# An antibody Fv against a carrier domain from Alteromonadales

The surface we are looking at combines stretches of helix with neighbouring loops, and mixes acidic side chains with polar and hydrophobic ones. It belongs to a carrier domain-containing protein from Alteromonadales, and the binder that covers it is an antibody Fv.

Here is the target: MADFKEVYEEIVELILELKDFEEEDISAGMSFEELSLDSLDFIEMQVSMKKKFQVVIKPEVFESGEISTLSQMCDYVVSLQEEAVA

And here is the starting design: VH: QVQLVQSGAEVKKPGASVKVSCKASGYDFTSRAIGWFRQAPGQGLEWIGDIDPEDGETNYNEIFKGKATMTADTSTNTAYMELSSLRSEDTAVYYCSRSLSSGLFAYWGQGTLVTVSS VL: DIQMTQRPDSLSASVGDRVTMSCKSSQSLYDSYYNDNSLTWYQQKPGQPPKLLIYWASARASGVPDRFSGSGSGTDFTFTISSLQPEDIATYYCQNNLNLPLTFGQGTKVEIK

Structures and outcomes alike are computed, not measured: each effect reflects how a structure prediction model scores the interface.

Binder residues are marked VH or VL, and numbering runs sequentially along each chain. We compare every variant with the baseline, meaning the best design so far.

## The VL contacts and their surroundings

We begin with VL Tyr55 to Ile, which ranks far worse than the starting design. This framework tyrosine hydrogen-bonds to target Thr69 and Gln72 and rests against the latter. Isoleucine has no hydroxyl to make such bonds, which may matter in this setting, but the variant cannot be placed reliably on the target. We keep the starting design.

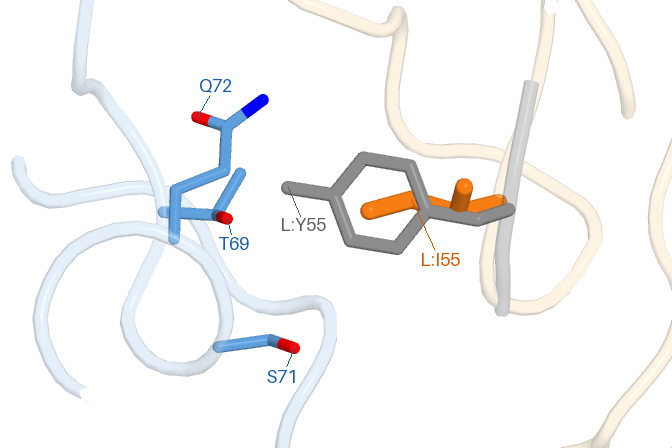
VL Tyr55 to Ile near target Thr69, Ser71 and Gln72, with the old side chain gray, the new one orange and target residues blue. Each close-up shows one of several predicted models, with close polar atoms joined by dashes; some don't hold up in repeat predictions, and the text doesn't count them.

Now take three mutations together: VH Leu104 to Thr, VL Asn35 to Lys and VL Ser38 to Ala. This variant scores above the baseline and replaces it. In CDR-L1, the asparagine's hydrogen bonds to the backbone of target Glu24 and Ile26 give way to a lysine lying against Glu24 and Ser27, where positive charge may suit the acidic surroundings. The other two positions make no steady target contact before or after, and we cannot apportion the credit. Nearby, VL Tyr55 trades its hydrogen bonds to target Thr69 and Gln72 for one to Asp75.

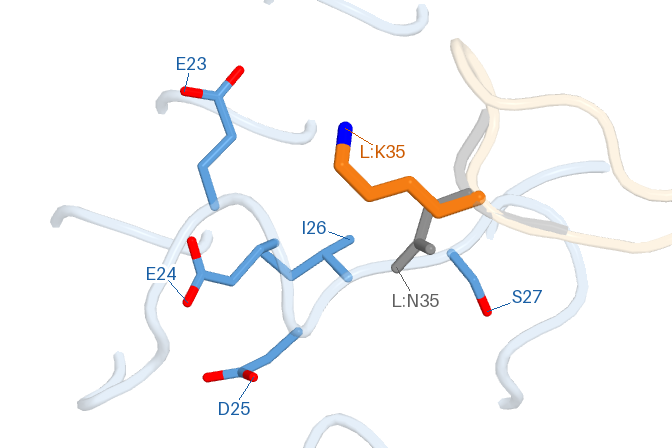
VL Asn35 to Lys beside the target stretch from Glu23 to Ser27.

Pairing VH Arg32 to His with VL Lys35 back to Asn is predicted to be harmless, and the baseline stays. In CDR-H1, a salt bridge to target Glu82 becomes a hydrogen bond with packing. The asparagine recovers its backbone bonds, while VH Ser102 loses a hydrogen bond to target Asp75. The lysine therefore seems dispensable, although opposing effects could be cancelling.

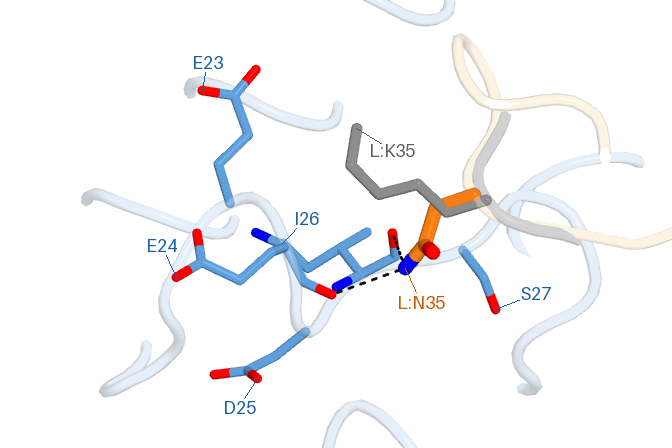
VL Lys35 to Asn, with target Glu24, Ile26 and Ser27 among the residues drawn.

With VL Tyr34 to Ala and VL Tyr55 to Ile, the design scores far below the baseline. VL Tyr34 ordinarily lies against target Phe4, Tyr8 and Ala28, sharing a backbone hydrogen bond with Ala28, while VL Tyr55 meets target Ser71 and Asp75. Removing both rings plausibly costs considerable packing, but there is no trustworthy pose in which to check.

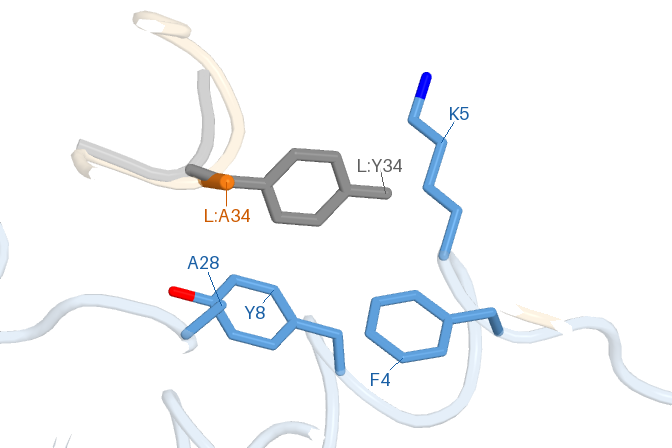
VL Tyr34 to Ala opposite target Phe4, Lys5, Tyr8 and Ala28.

## CDR-L2 and the neighbouring loops

The next variant combines VH Ser102 to Tyr, VL Trp56 to His and VL Ser62 to His, and it ranks worse. The VH serine touches target Phe4 and hydrogen-bonds to Asp75; tyrosine finds no lasting contact. VL His56 keeps the tryptophan's bond to target Ser71 but leaves Ala28 and Gly29 for Phe4, and VL His62 loses the serine's bond to the backbone of target Glu66.

The whole pose shifts. CDR-H1 picks up the target's N-terminus, while VH Arg32 gives up its salt bridge and VH Ser101 its bonds to target Asp75. Any of the mutations could be responsible.

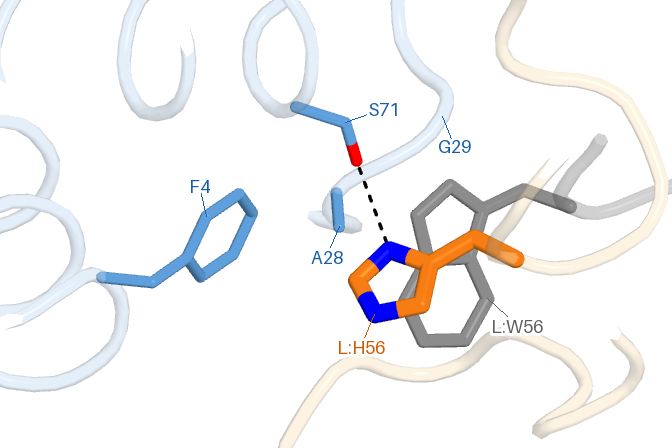
VL Trp56 to His among target Phe4, Ala28, Gly29 and Ser71.

Change just VL Ala59 to Leu, and predicted affinity is far lower. Alanine sits against target Gly29, whereas leucine reaches Thr69 and Gln72. Although VL Tyr33 gains contact with target Tyr8, VH Leu100 and VH Ser102 each lose an interaction with target Asp75, and VL Asp36 loses its bond to target Ser27. The larger side chain probably disturbs how the Fv sits.

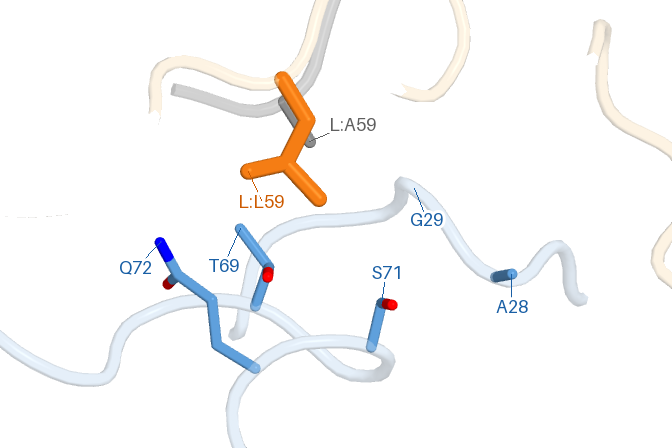
VL Ala59 to Leu near target Gly29, Thr69 and Gln72.

What about VL Asp36 to Tyr, VL Arg60 to Tyr and VL Ala61 to Tyr? Together they are predicted to be very harmful. In the baseline, the aspartate hydrogen-bonds to target Ser27 and the Gly29 backbone, the arginine's backbone bonds to target Gln72, and the alanine grazes that same glutamine. The variant has no dependable placement, so we cannot tell which added ring is the trouble.

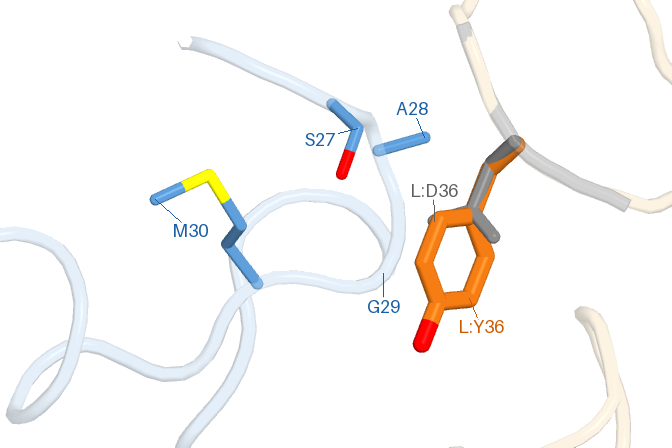
VL Asp36 to Tyr beside the target loop from Ser27 to Met30.

## Along the helix bearing target Asp75 and Glu82

VH Ser101 to Lys is expected to give a much weaker binder. This CDR-H3 serine nestles against target Phe4 and Val78 and hydrogen-bonds to Asp75 through both backbone and side chain. Lysine might look attractive beside an aspartate, yet no convincing complex emerges. Small size and precise hydrogen-bond geometry appear to count for more than complementary charge.

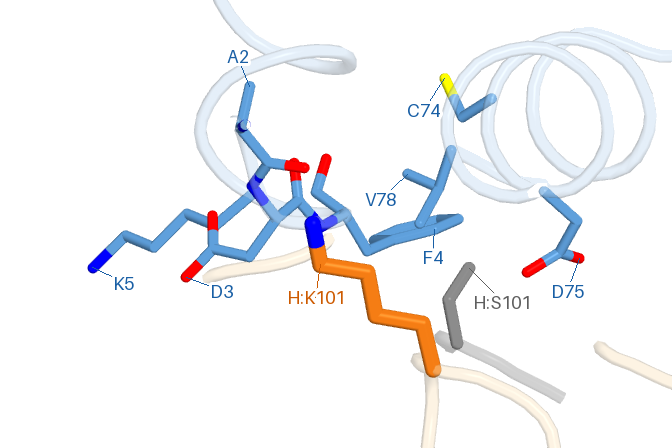
VH Ser101 to Lys, with the variant laid onto the earlier design's pose, near target Phe4, Asp75 and Val78.

We return to VL Tyr55 to Ile alone. This time it ranks better, and we carry it forward. The tyrosine's packing against target Ser71 and its bond to Asp75 are replaced by only a glancing contact with Ser71, so the contacts do not explain the gain.

The background has changed since we first saw this mutation. With VH Thr104, VL Lys35 and VL Ala38 present, the tyrosine has already lost its original hydrogen bonds and may be easier to spare. We also learn something about VL Tyr34 to Ala: it is all that separates this design from the earlier double variant, so it accounts for that large drop.

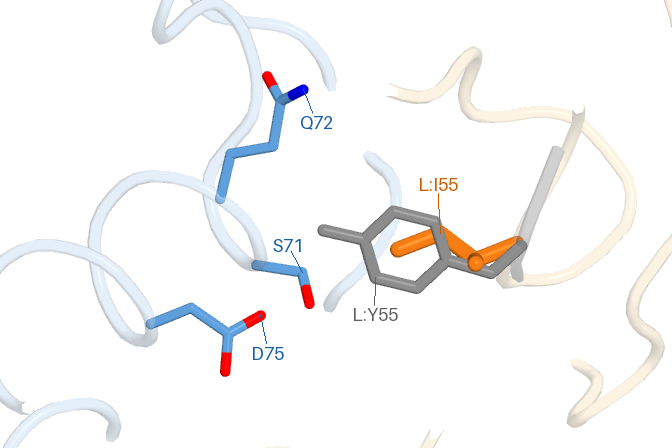
VL Tyr55 to Ile facing target Ser71, Gln72 and Asp75.

VH Arg32 to Gln scores level with the new baseline and is not adopted. The salt bridge to target Glu82 becomes a hydrogen bond from a neutral amide. As the histidine variant also suggests, a polar partner seems sufficient here.

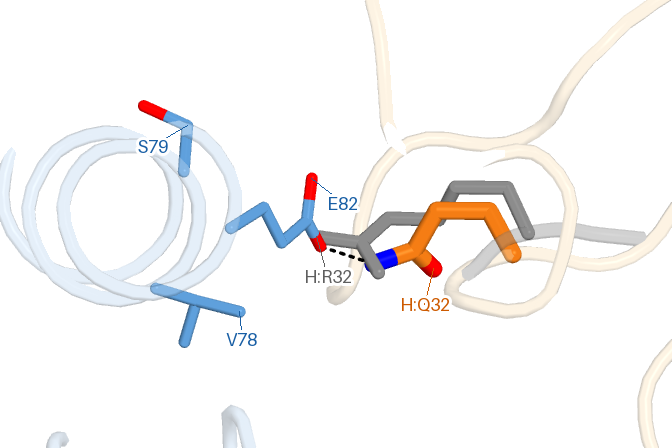
VH Arg32 to Gln near target Val78, Ser79 and Glu82.

Combine VH Arg32 to Gln with VL Ala61 to Tyr, and predicted affinity is higher; both enter the baseline. Glutamine again replaces the salt bridge to target Glu82 with a hydrogen bond. Since that mutation alone makes no clear difference, the comparison points to the tyrosine, at least alongside glutamine. Yet it only brushes target Gln72, as alanine does, leaving the reason unclear.

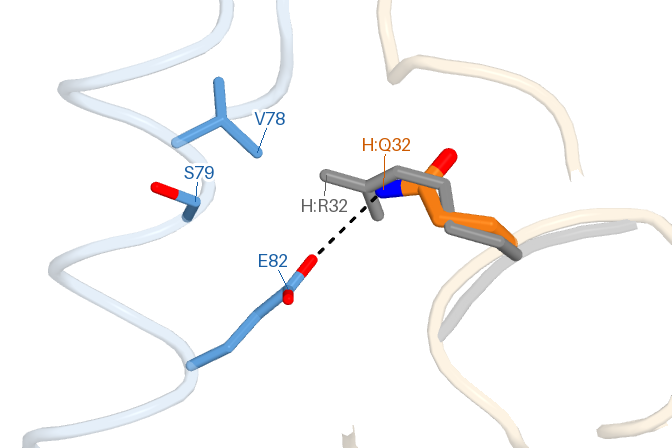
VH Arg32 to Gln in the paired variant, with target Val78, Ser79 and Glu82.

A variant carrying VH Ser31 to Gly and VH Ser101 to Arg ranks far worse. In the current baseline, VH Ser31 touches and hydrogen-bonds to target Glu82, which glycine hardly reaches. VH Arg101 keeps contact with target Phe4 but loses Val78 and the bonds to Asp75. That fits the idea that long side chains are unwelcome here, though the glycine may contribute.

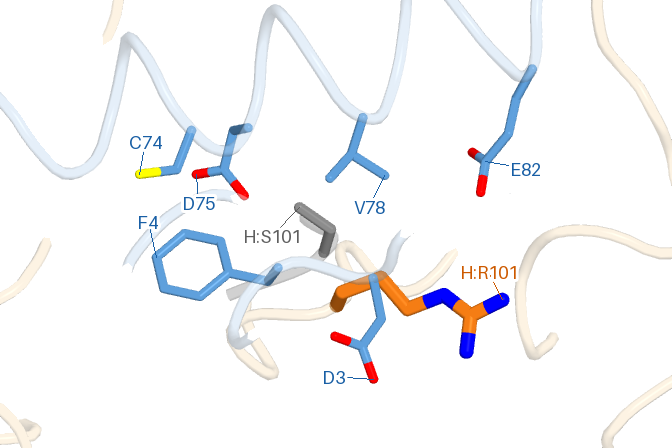
VH Ser101 to Arg near target Phe4, Asp75, Val78 and Glu82.

For VH Asp28 to Leu, predicted affinity is about unchanged, and we keep the aspartate. It has no steady target contact, and leucine merely skims target Glu82. This CDR-H1 position seems too peripheral for the loss of charge to matter.

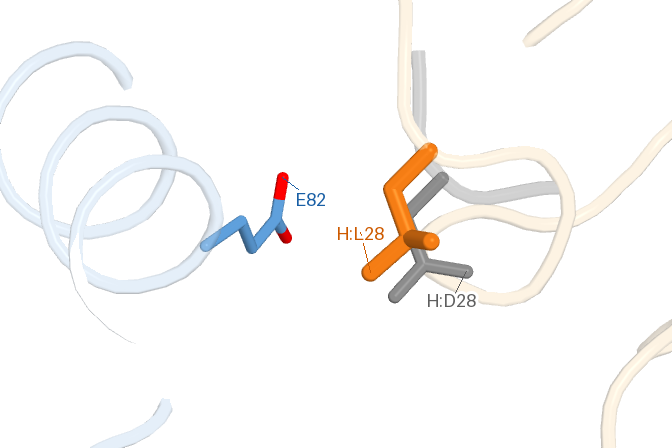
VH Asp28 to Leu alongside target Glu82.

Next come VL Tyr33 to Arg, VL Ile55 back to Tyr and VL Ser62 to Gly, which together score far below the baseline. VL Tyr33 lies along target Lys5 and Glu9 and hydrogen-bonds to Glu9; arginine manages only a faint contact with target Tyr8. Glycine loses the bond to the backbone of target Glu66. The restored VL Tyr55 packs against target Ser71 and Gln72 and bonds to Asp75 and the Gln72 backbone, but extra contacts there need not help, as we have seen. All three mutations may share the blame.

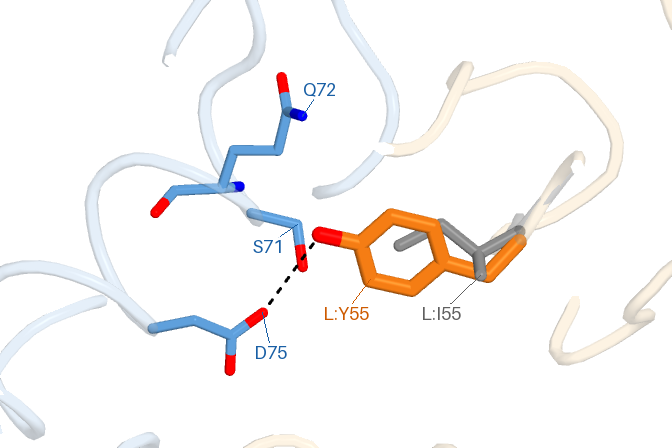
VL Ile55 to Tyr facing target Ser71, Gln72 and Asp75.

VH Ser102 to Thr is predicted to be very harmful. Threonine still touches target Phe4, but the serine's hydrogen bonds to Asp75 disappear. Next door, VH Ser101 also loses its bonds to target Asp75 and its contact with Val78. One added methyl group, branching close to the backbone, apparently unsettles this whole part of CDR-H3.

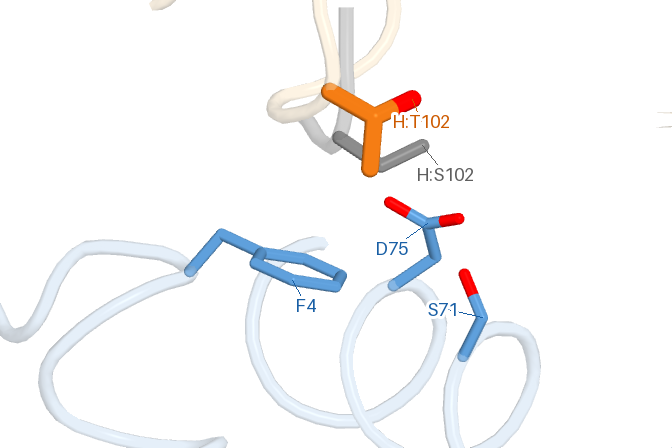
VH Ser102 to Thr with target Phe4, Ser71 and Asp75.

From VH Ser31 to Gly, VH Ser101 to Thr and VL Ser62 to Tyr, we expect a much weaker binder. Glycine loses target Glu82. Threonine leaves target Asp75 and Val78, settling against Asp3 and Phe4 and bonding to the Phe4 backbone. Tyrosine exchanges target Glu66 for packing against Ile67 and a bond to Ser79.

Some packing is gained elsewhere, but VH Ser102 loses its bonds to target Asp75, and VL Asp36 its bond to target Ser27. No mutation is isolated, although the broken network around Asp75 is a likely factor.

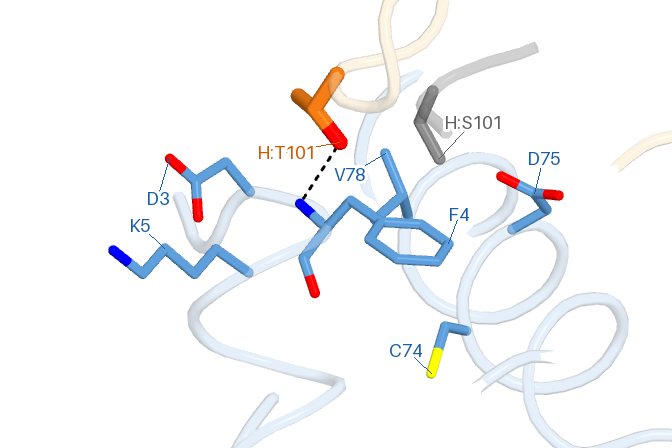
VH Ser101 to Thr near target Asp3, Phe4, Asp75 and Val78.

## The loop around target Gly29

Putting VH Ser31 to Arg together with VL Asp36 to Tyr gives far lower predicted affinity. This removes the side chains that hydrogen-bond to target Glu82 and to Ser27 and Gly29, respectively, and the new pose is too uncertain to read. Both variants containing VL Tyr36 fare badly, suggesting that the ring fits poorly, but neither tests it alone.

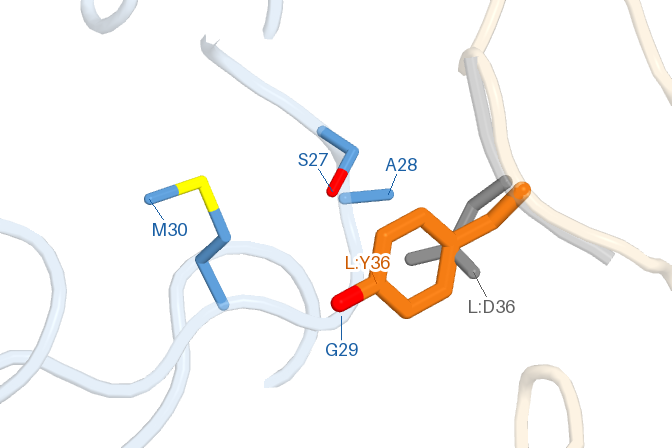
VL Asp36 to Tyr with target Ser27, Ala28, Gly29 and Met30.

VL Trp56 to Met with VL Tyr61 to Leu ranks far worse. Tryptophan covers target Ala28 and Gly29 and hydrogen-bonds to Ser71, a combination that flexible methionine is unlikely to reproduce. However, the tyrosine also appears useful despite its marginal contact with target Gln72. Either loss could matter, and we have no reliable pose to consult.

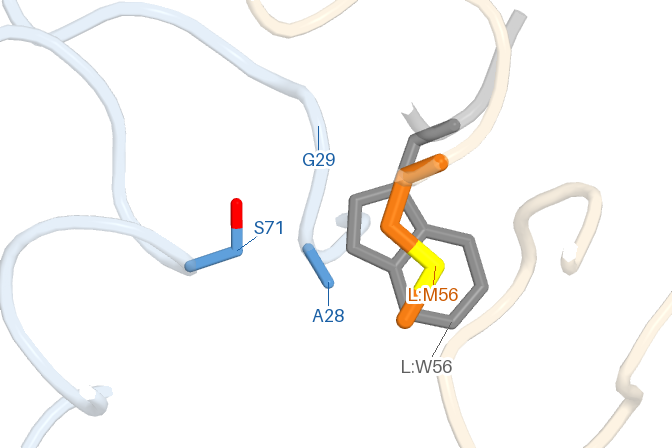
VL Trp56 to Met beside target Ala28, Gly29 and Ser71.

## The whole interface

The best design overall carries VH Arg32 to Gln and Leu104 to Thr, plus VL Asn35 to Lys, Ser38 to Ala, Tyr55 to Ile and Ala61 to Tyr. It ranks far better than the start, and its interface is predicted with confidence.

Here is its sequence: VH: QVQLVQSGAEVKKPGASVKVSCKASGYDFTSQAIGWFRQAPGQGLEWIGDIDPEDGETNYNEIFKGKATMTADTSTNTAYMELSSLRSEDTAVYYCSRSLSSGTFAYWGQGTLVTVSS VL: DIQMTQRPDSLSASVGDRVTMSCKSSQSLYDSYYKDNALTWYQQKPGQPPKLLIIWASARYSGVPDRFSGSGSGTDFTFTISSLQPEDIATYYCQNNLNLPLTFGQGTKVEIK

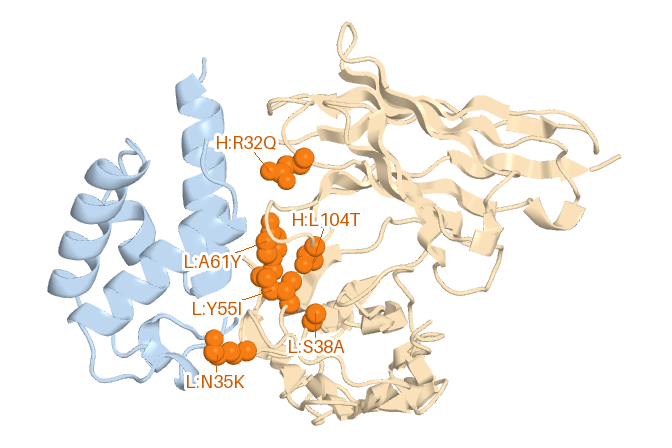
The final complex, with the target pale blue, the binder pale orange and side chains that differ from the start as orange spheres.

So what does this target want? The predictions favor small hydrogen-bonding side chains at VH Ser101 and VH Ser102, holding target Asp75 beside Phe4. They favor an aromatic ring at VL Tyr34 against target Phe4, Tyr8 and Ala28, and a small side chain at VL Ala59 beside target Gly29. Combined mutations also support, less directly, keeping the hydrogen-bonding rings of VL Tyr33 and VL Trp56 and the short polar groups of VL Asp36, VL Ser62 and VH Ser31.

Opposite target Glu82, neutral VH Gln32 serves as well as arginine. Aliphatic VL Ile55 and aromatic VL Tyr61 are favored in this background despite scant contact, so they need rechecking in any other. Above all, the predictions argue against longer or branched replacements for the two CDR-H3 serines, added bulk at VL Ala59, and stripping the ring from VL Tyr34.